# Substitutions in a minibinder against a methyltransferase FkbM domain-containing protein

The target is a methyltransferase FkbM domain-containing protein from the Terrabacteria group.

Target sequence: MRKYRYVKSEASQHDMKLVQLGAKVEQINSKMCYVKFDIEGFELAYVYNINKKGKYFLERIKPYPLPMREFKSESDVINIIKIDLEQFKNAVNSRNIDAFVTISTELNRTIKQFEDLFLYYNVPKIETQIIMGKISEIQKEIANTKENSERVYFTKDPDNL

Starting binder sequence: HETEEEENERIIKRALEILNSYLSDGDRPPHEDLTKFFDLVDKAREGESADPLLDFGKRITGQ

Predicted starting complex, target first:
């Protein structure tokens, strides 16, 4: 069953902005919203909510889960989703989206593995040095790839490069 | 008479309310649980039974 009347009769200005960007929006109530985009078969999904203290929380749950972020307003949440959407549209057009998703997923899994390693085992210093050396090699390759790749998004500069 | 689709929708809404109440109180499940929860929502919206969604929602929120 589609909820056309519910969404339109209860739509906030923010829900309309997300729909205008091409999202399917399910407003669970005034405190939680599940937002999905389909970019030529690639799925991008978010959940955001407001807690009793009036703080907004945003999590991207697809293509891979990222840590929750806190905001003061729903407008700030919508702006972050908009920027993320624009960047993923560029990534889809790059024809390397599958590699991006795979690498991003494996990096996230690696963070969890490393945390478990340190929380469950007494890791020798030499092994941590080896791991850090490999991370440095990855970071160097990312920097080298930036220098040798065409930039395709100019609305803002990257925060972490 | 409530259809199977109407019953399923009611169960989906109950599961969503449980999660919303949990988040509103300031609690948060792990990312993996949140992802699984909404995967189950999507499956229920596509016509699968919503019973696993409600069961999972209760489990991850301590209901």
């Amino acid at each position: 069953m589609r909820k056309y009347r519910y969404v339109k009769s209860e739509a906030s200005q923010h829900d309309m902005k997300l729909v205008q960007l091409g999202a399917k929006v399910e407003q669970i109530n005034s405190k939680m919203c599940y937002v999905k985009f389909d970019i030529e078969g690639f799925e991008l999904a978010y959940v955001y909510n407001i807690n009793k203290k009036g703080k907004y929380f945003l999590e991207r749950i697809k293509p891979y889960p990222l840590p929750m972020r806190e905001f003061k307003s729903e407008s700030d949440v919508i702006n972050i989703i908009k920027i993320d959407l624009e960047q993923f549209k560029n990534a889809v057009n790059s024809r390397n989206i599958d590699a991006f998703v795979t690498i991003s997923t494996e990096l996230n899994r690696t963070i969890k593995q490393f945390e478990d390693l340190f929380l469950y085992y007494n890791v020798p210093k030499i092994e941590t040095q080896i791991i850090m050396g490999k991370i440095s090699e990855i970071q160097k390759e990312i920097a080298n790839t930036k220098e040798n790749s065409e930039r395709v998004y100019f609305t803002k500069d990257p925060d972490n490069l | 008479h409530e259809t199977e689709e109407e019953e399923n929708e009611r169960i989906i809404k109950r599961a969503l309310e449980i999660l919303n109440s949990y988040l509103s109180d300031g609690d948060r499940p792990p990312h993996e649980d949140l992802t699984k929860f909404f995967d189950l929502v999507d499956k229920a919206r596509e016509g699968e039974s919503a019973d696993p969604l409600l069961d999972f929602g209760k489990r991850i929120t301590g209901q």

All structures are computed, and each change in binding reflects how a predictive model scores that mutant's interface, not a measurement.

## L23F

L23F is expected to hurt binding. Leu23, in the binder's first helix, rests against target Asn49, and phenylalanine reaches target Met32 and Val47 as well. However, binder Leu19 loses Met32 and binder Asp42 stops packing against target Tyr34, so the ring may gain its contacts at the expense of others. The starting design remains the parent sequence.

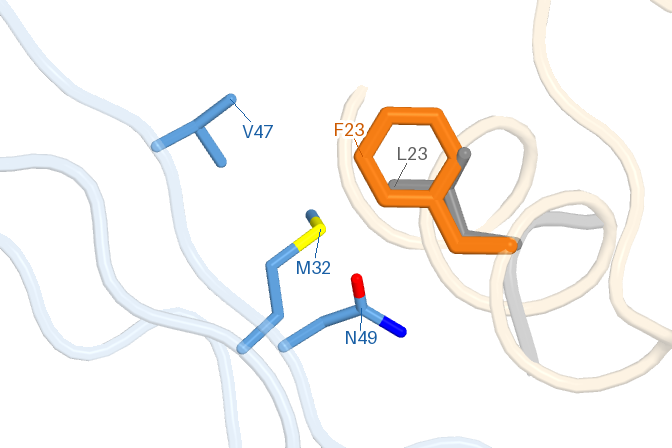
L23F beside target Met32, Val47 and Asn49, with the old side chain in gray, the new one in orange and target residues in blue. Throughout, dashed lines are the polar contacts of just the one model drawn; some don't hold up in repeat predictions, and the text doesn't count them.

## N20A

Predicted binding is improved by N20A. In the first helix, Asn20 lies against target Met32, whereas alanine touches both Met32 and Ile28. Binder Leu23 and Phe38 also gain Met32, and Ser24 meets target Lys31, although binder Asp42 loses its packing against target Tyr34. A small, helix-favoring methyl group probably suits this nonpolar patch better than an amide. This mutant becomes the parent sequence.

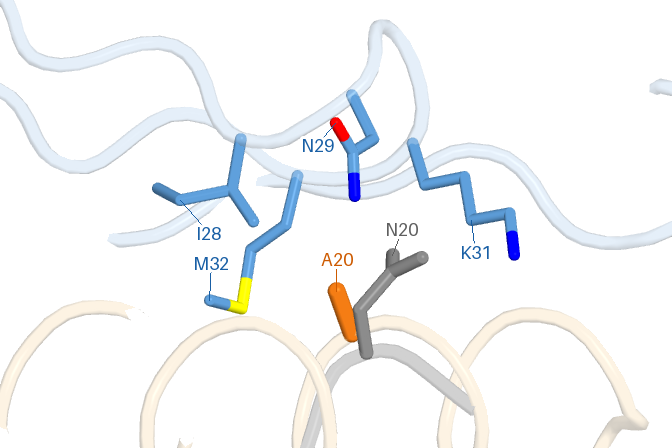
N20A with target Ile28, Asn29, Lys31 and Met32.

## L23F with Ala20 present

Made in the new parent sequence, L23F is again inferior by the score. Phenylalanine touches the same target residues as leucine, Met32 and Asn49, while binder Ala20 loses target Ile28 and binder Phe38 loses Met32. The ring thus adds no partner, and Leu23 stays.

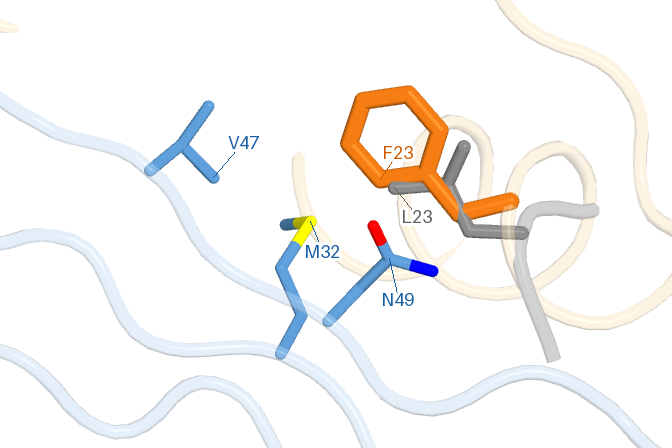
L23F near target Met32, Val47 and Asn49.

## F38Y

F38Y sharply reduces predicted binding and is discarded. Phe38, in the binder's second helix, sits against target Met32, Tyr34 and Val47. Tyrosine keeps the last two and trades Met32 for Ile61. Its hydroxyl gains no hydrogen bond to the target, and placing an unpaired polar group in these largely nonpolar surroundings is a plausible cause of the penalty.

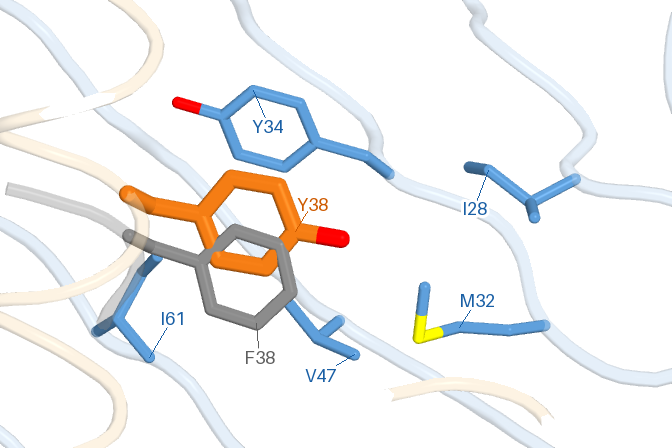
F38Y among target Ile28, Met32, Tyr34, Val47 and Ile61.

## S21N/F38Y/V41A

The S21N/F38Y/V41A mutant is far inferior by the score and is not kept. In the first helix, Asn21 turns a marginal contact with target Lys31 into a hydrogen bond. In the second, Ala41 gives up valine's faint contact with target Tyr34, and Tyr38 again exchanges Met32 for Ile61. F38Y causes a large drop by itself, so it probably dominates, leaving the effects of the other two substitutions unresolved.

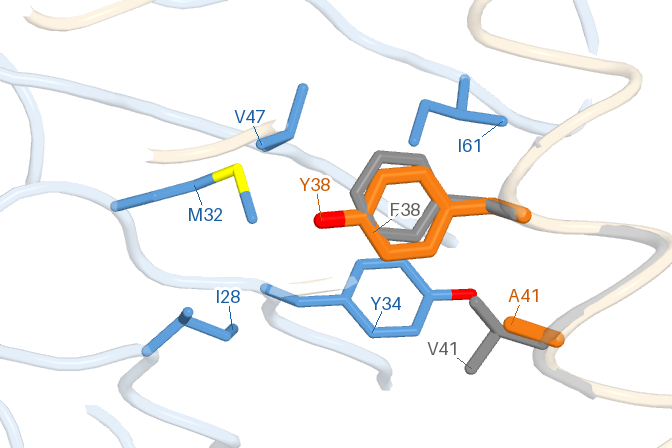
F38Y and V41A with target Ile28, Met32, Tyr34, Val47 and Ile61.

## L23N

With L23N, predicted binding is reduced. Where leucine packs against target Met32 and Asn49, the polar asparagine only grazes these residues and Asn51. Binder Ala20 and Ser24 also lose target Ile28 and Lys31, respectively. Position 23 appears to need enough nonpolar surface to cover its patch, and leucine is retained.

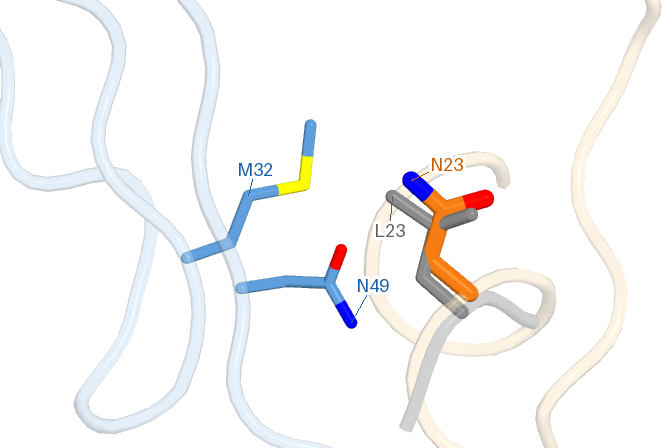
L23N next to target Met32 and Asn49.

## R28P

R28P is expected to hurt binding and is dropped. From the loop between the binder's helices, Arg28 forms a hydrogen bond with target Asn49 and a salt bridge with Glu59, and lies against Met68. Proline keeps only the Met68 contact. The cost could come from the missing polar interactions or from proline's restriction of the loop backbone, and this mutant cannot separate the two.

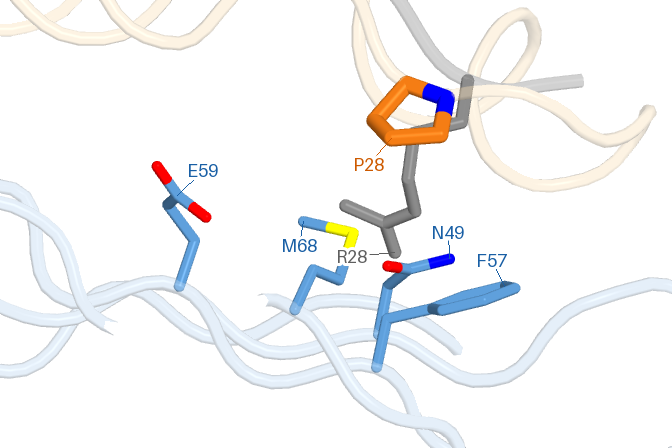
R28P with target Asn49, Phe57, Glu59 and Met68.

## L23Y

L23Y leaves predicted binding essentially unchanged. Tyrosine preserves leucine's contacts with target Met32 and Asn49. Binder Phe38 gains target Ile28, while binder Ala20 loses both Ile28 and Met32. The contacts do not explain why tyrosine is tolerated when phenylalanine is not, but ring size alone cannot be the obstacle. The parent sequence keeps Leu23.

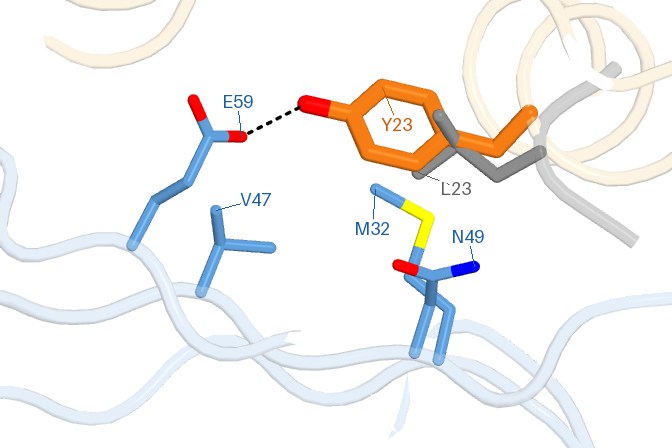
L23Y alongside target Met32, Val47, Asn49 and Glu59.

## R28H

By the score, R28H is about level with the parent sequence, and it is not adopted. Histidine gives up arginine's contacts with target Asn49, Glu59 and Met68 and settles against Phe57. Binder Leu23 gains a backbone hydrogen bond to Asn49, which may compensate. The salt bridge therefore seems dispensable, suggesting that proline's penalty arises from backbone restriction or a lack of replacement contacts.

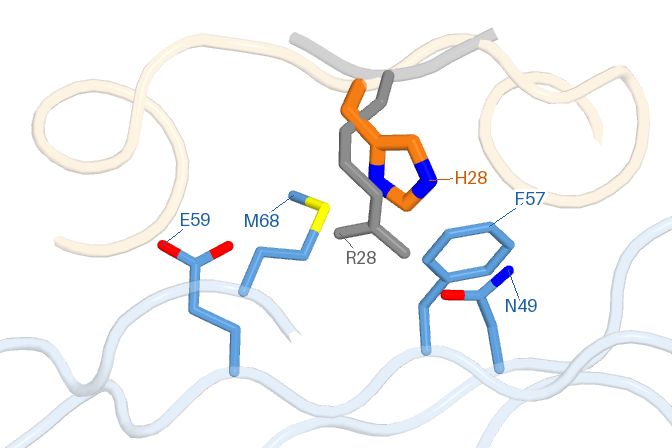
R28H with target Asn49, Phe57, Glu59 and Met68.

## S24N

S24N is expected neither to help nor to hurt. Ser24, near the end of the first helix, touches target Lys31 and shares a backbone-to-backbone hydrogen bond with Lys52. Asparagine keeps that bond, adds another to the Lys52 backbone and packs against that residue, but leaves Lys31. Binder Ala20 and Phe38 also lose target Ile28 and Met32, respectively. Gains and losses may cancel, and serine stays.

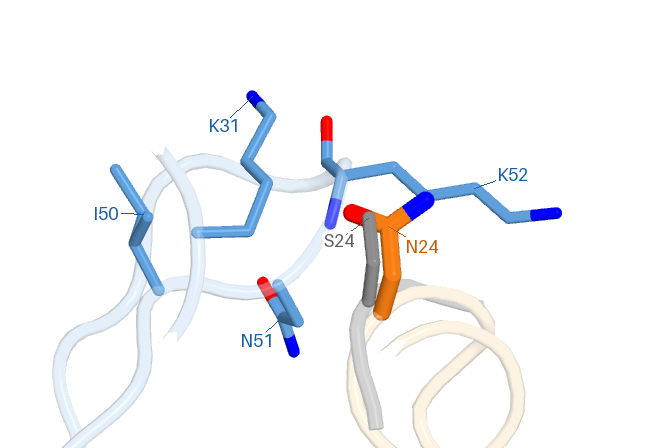
S24N beside target Lys31, Ile50, Asn51 and Lys52.

## S21D

S21D is expected to help binding. Serine only brushes target Lys31, whereas aspartate forms a salt bridge with it. Farther away, binder Glu32 gains packing against target Lys112. Placing a negative charge beside the lysine, with no other contact lost, is the likely benefit. The parent sequence now carries Ala20 and Asp21.

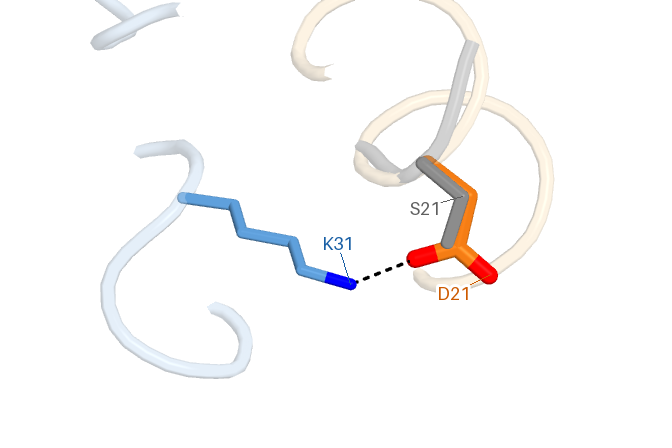
S21D and target Lys31.

## K13R

Predicted binding is about the same after K13R. Lys13, in the first helix, has no stable contact with the target, while arginine reaches Glu26 and forms a salt bridge. An exposed ion pair at the edge of an interface often adds little, which may be the case here. This mutant is not carried forward.

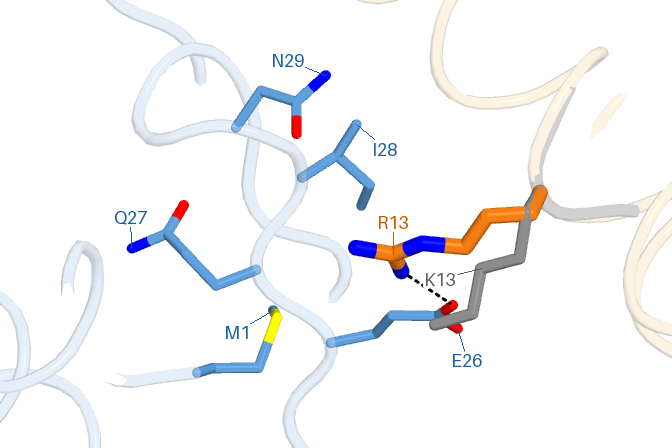
K13R near target Met1, Glu26, Gln27, Ile28 and Asn29.

## T35V

The T35V mutant scores on a par with the parent sequence. Replacing the threonine hydroxyl with a methyl group turns a glancing contact between the second helix and target Ile61 into nonpolar packing. Binder Leu16 gains target Glu26, and binder Glu32 stops packing against target Lys112. The better chemical match to isoleucine brings no clear net gain, so Thr35 remains.

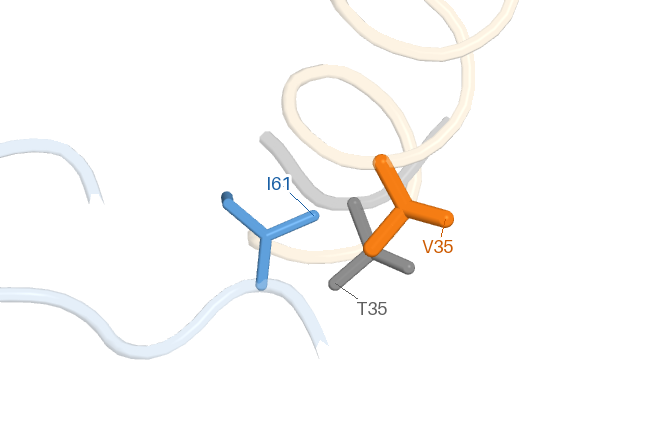
T35V and target Ile61.

## D21S/L23M/T35S

Together, D21S/L23M/T35S reduce predicted binding. Ser21 forfeits the salt bridge to target Lys31. Met23 keeps target Met32 and Asn49 and adds a backbone hydrogen bond to the latter, while Ser35, like threonine, only skims target Ile61. Binder Ala20, Ser24 and Phe38 also lose some packing. Reversing the favorable S21D substitution probably contributes, but the other two are not tested separately. None is kept.

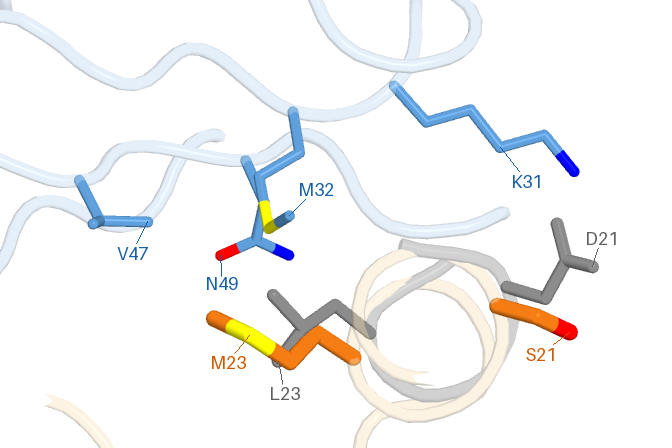
L23M and D21S with target Lys31, Met32, Val47 and Asn49.

## K13R/D21E/S24Y

The K13R/D21E/S24Y mutant is superior by the score. Arg13 makes no lasting target contact this time. Glu21 preserves the salt bridge to target Lys31 and also packs against it with its longer side chain. Tyr24 keeps serine's Lys31 contact and backbone bond to Lys52, and extends its packing across target Ile50, Asn51 and Lys52. Binder Leu16 gains target Met32, while binder Asp25 loses its salt bridge to Lys52. Broader packing may explain the gain, though this mutant alone cannot apportion it. All three substitutions enter the parent sequence.

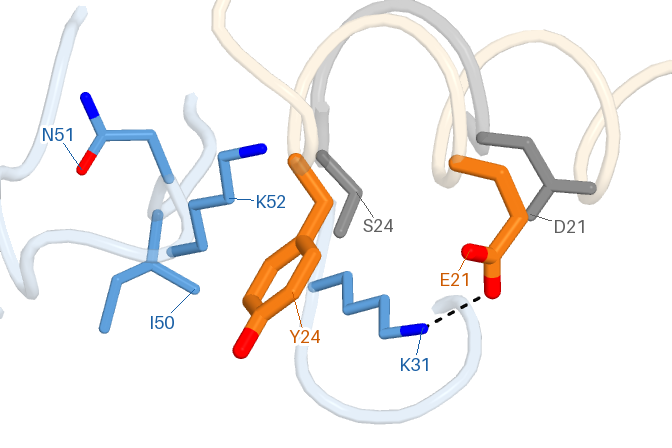
S24Y and D21E with target Lys31, Ile50, Asn51 and Lys52.

## Y24S

The reversion Y24S is expected to hurt binding. Serine keeps target Lys31 and the backbone bond to Lys52, but loses the ring's packing against Ile50, Asn51 and Lys52. Binder Glu21 also stops packing against Lys31, and Leu16 leaves target Met32. Salt bridges gained from binder Asp25 to target Lys52 and from binder Asp39 to target Lys62 do not compensate. This comparison isolates a contribution from Tyr24, which is retained.

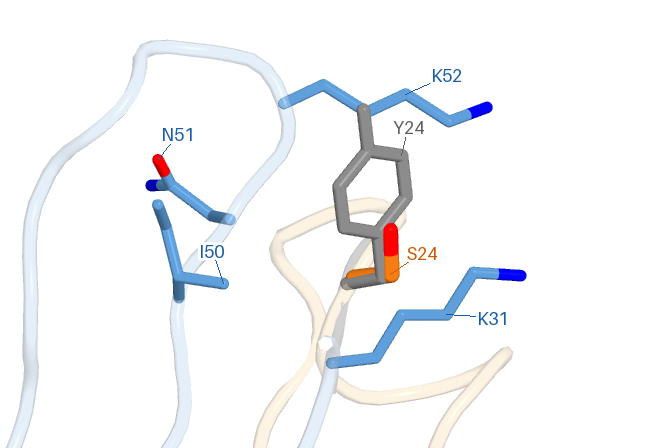
Y24S beside target Lys31, Ile50, Asn51 and Lys52.

## L34Y/F38Y/E46H

Predicted binding falls steeply with L34Y/F38Y/E46H, all in the second helix. Binder Leu34 lightly touches target Val47, Glu59 and Ile61, whereas its tyrosine replacement packs against Glu59. Binder His31 meanwhile loses its packing against Glu59 and Pro65. Tyr38 keeps target Val47 and Ile61 but loses Met32 and the target's Tyr34. Neither residue at position 46 makes a stable target contact. F38Y is again the likeliest cause, although L34Y may add to the loss. The parent sequence is unchanged.

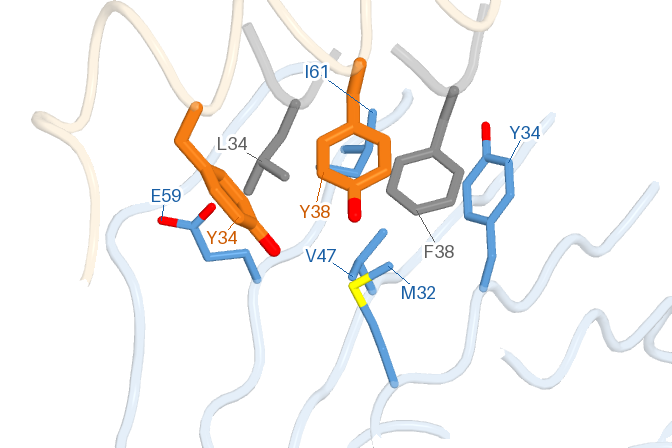
F38Y and L34Y with target Met32, Tyr34, Val47, Glu59 and Ile61.

## Resulting design

The best design overall carries K13R/N20A/S21E/S24Y relative to the start. It is far superior by the score, and its interface is predicted with confidence.

Final binder sequence: HETEEEENERIIRRALEILAEYLYDGDRPPHEDLTKFFDLVDKAREGESADPLLDFGKRITGQ

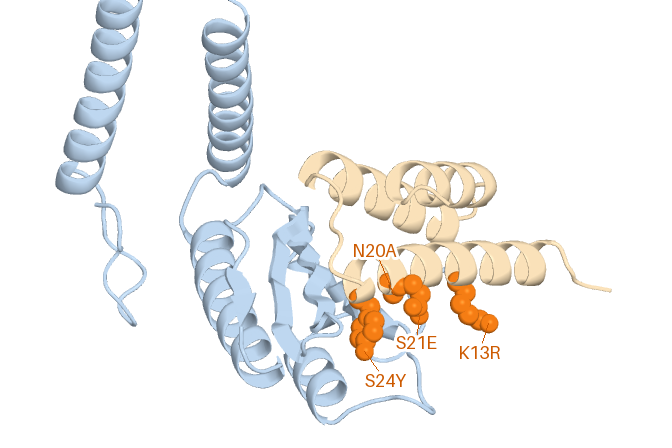
The final complex, with the target in pale blue, the binder in pale orange and side chains that differ from the start as orange spheres.

## What the predictions favor

The predictions favor nonpolar cover for the target's strand residues Ile28, Met32, Tyr34, Val47 and Ile61. Binder Leu16, Leu19, Ala20, Leu23 and Phe38 converge on Met32, with Phe38 also spanning Tyr34, Val47 and Ile61. Small alanine is preferred to asparagine at position 20, and nothing tried surpasses leucine at 23. Beside this patch, the model favors an acidic residue at 21 to pair with target Lys31, and tyrosine at 24 to lie across Lys31 and Ile50 through Lys52.

Polar contacts complete the modelled interface: binder Arg28 and His31 with target Glu59, Glu32 with target Lys112, Asp42 with target Tyr34, Lys36 and Lys62, and Arg45 with target Glu26. Of these binder positions only 28 is varied, and it tolerates histidine. An extra salt bridge from position 13 or valine at 35 offers no clear predicted benefit.

The predictions argue most strongly against tyrosine at position 38, and also against phenylalanine or asparagine at 23, proline at 28 and a return to serine at 24.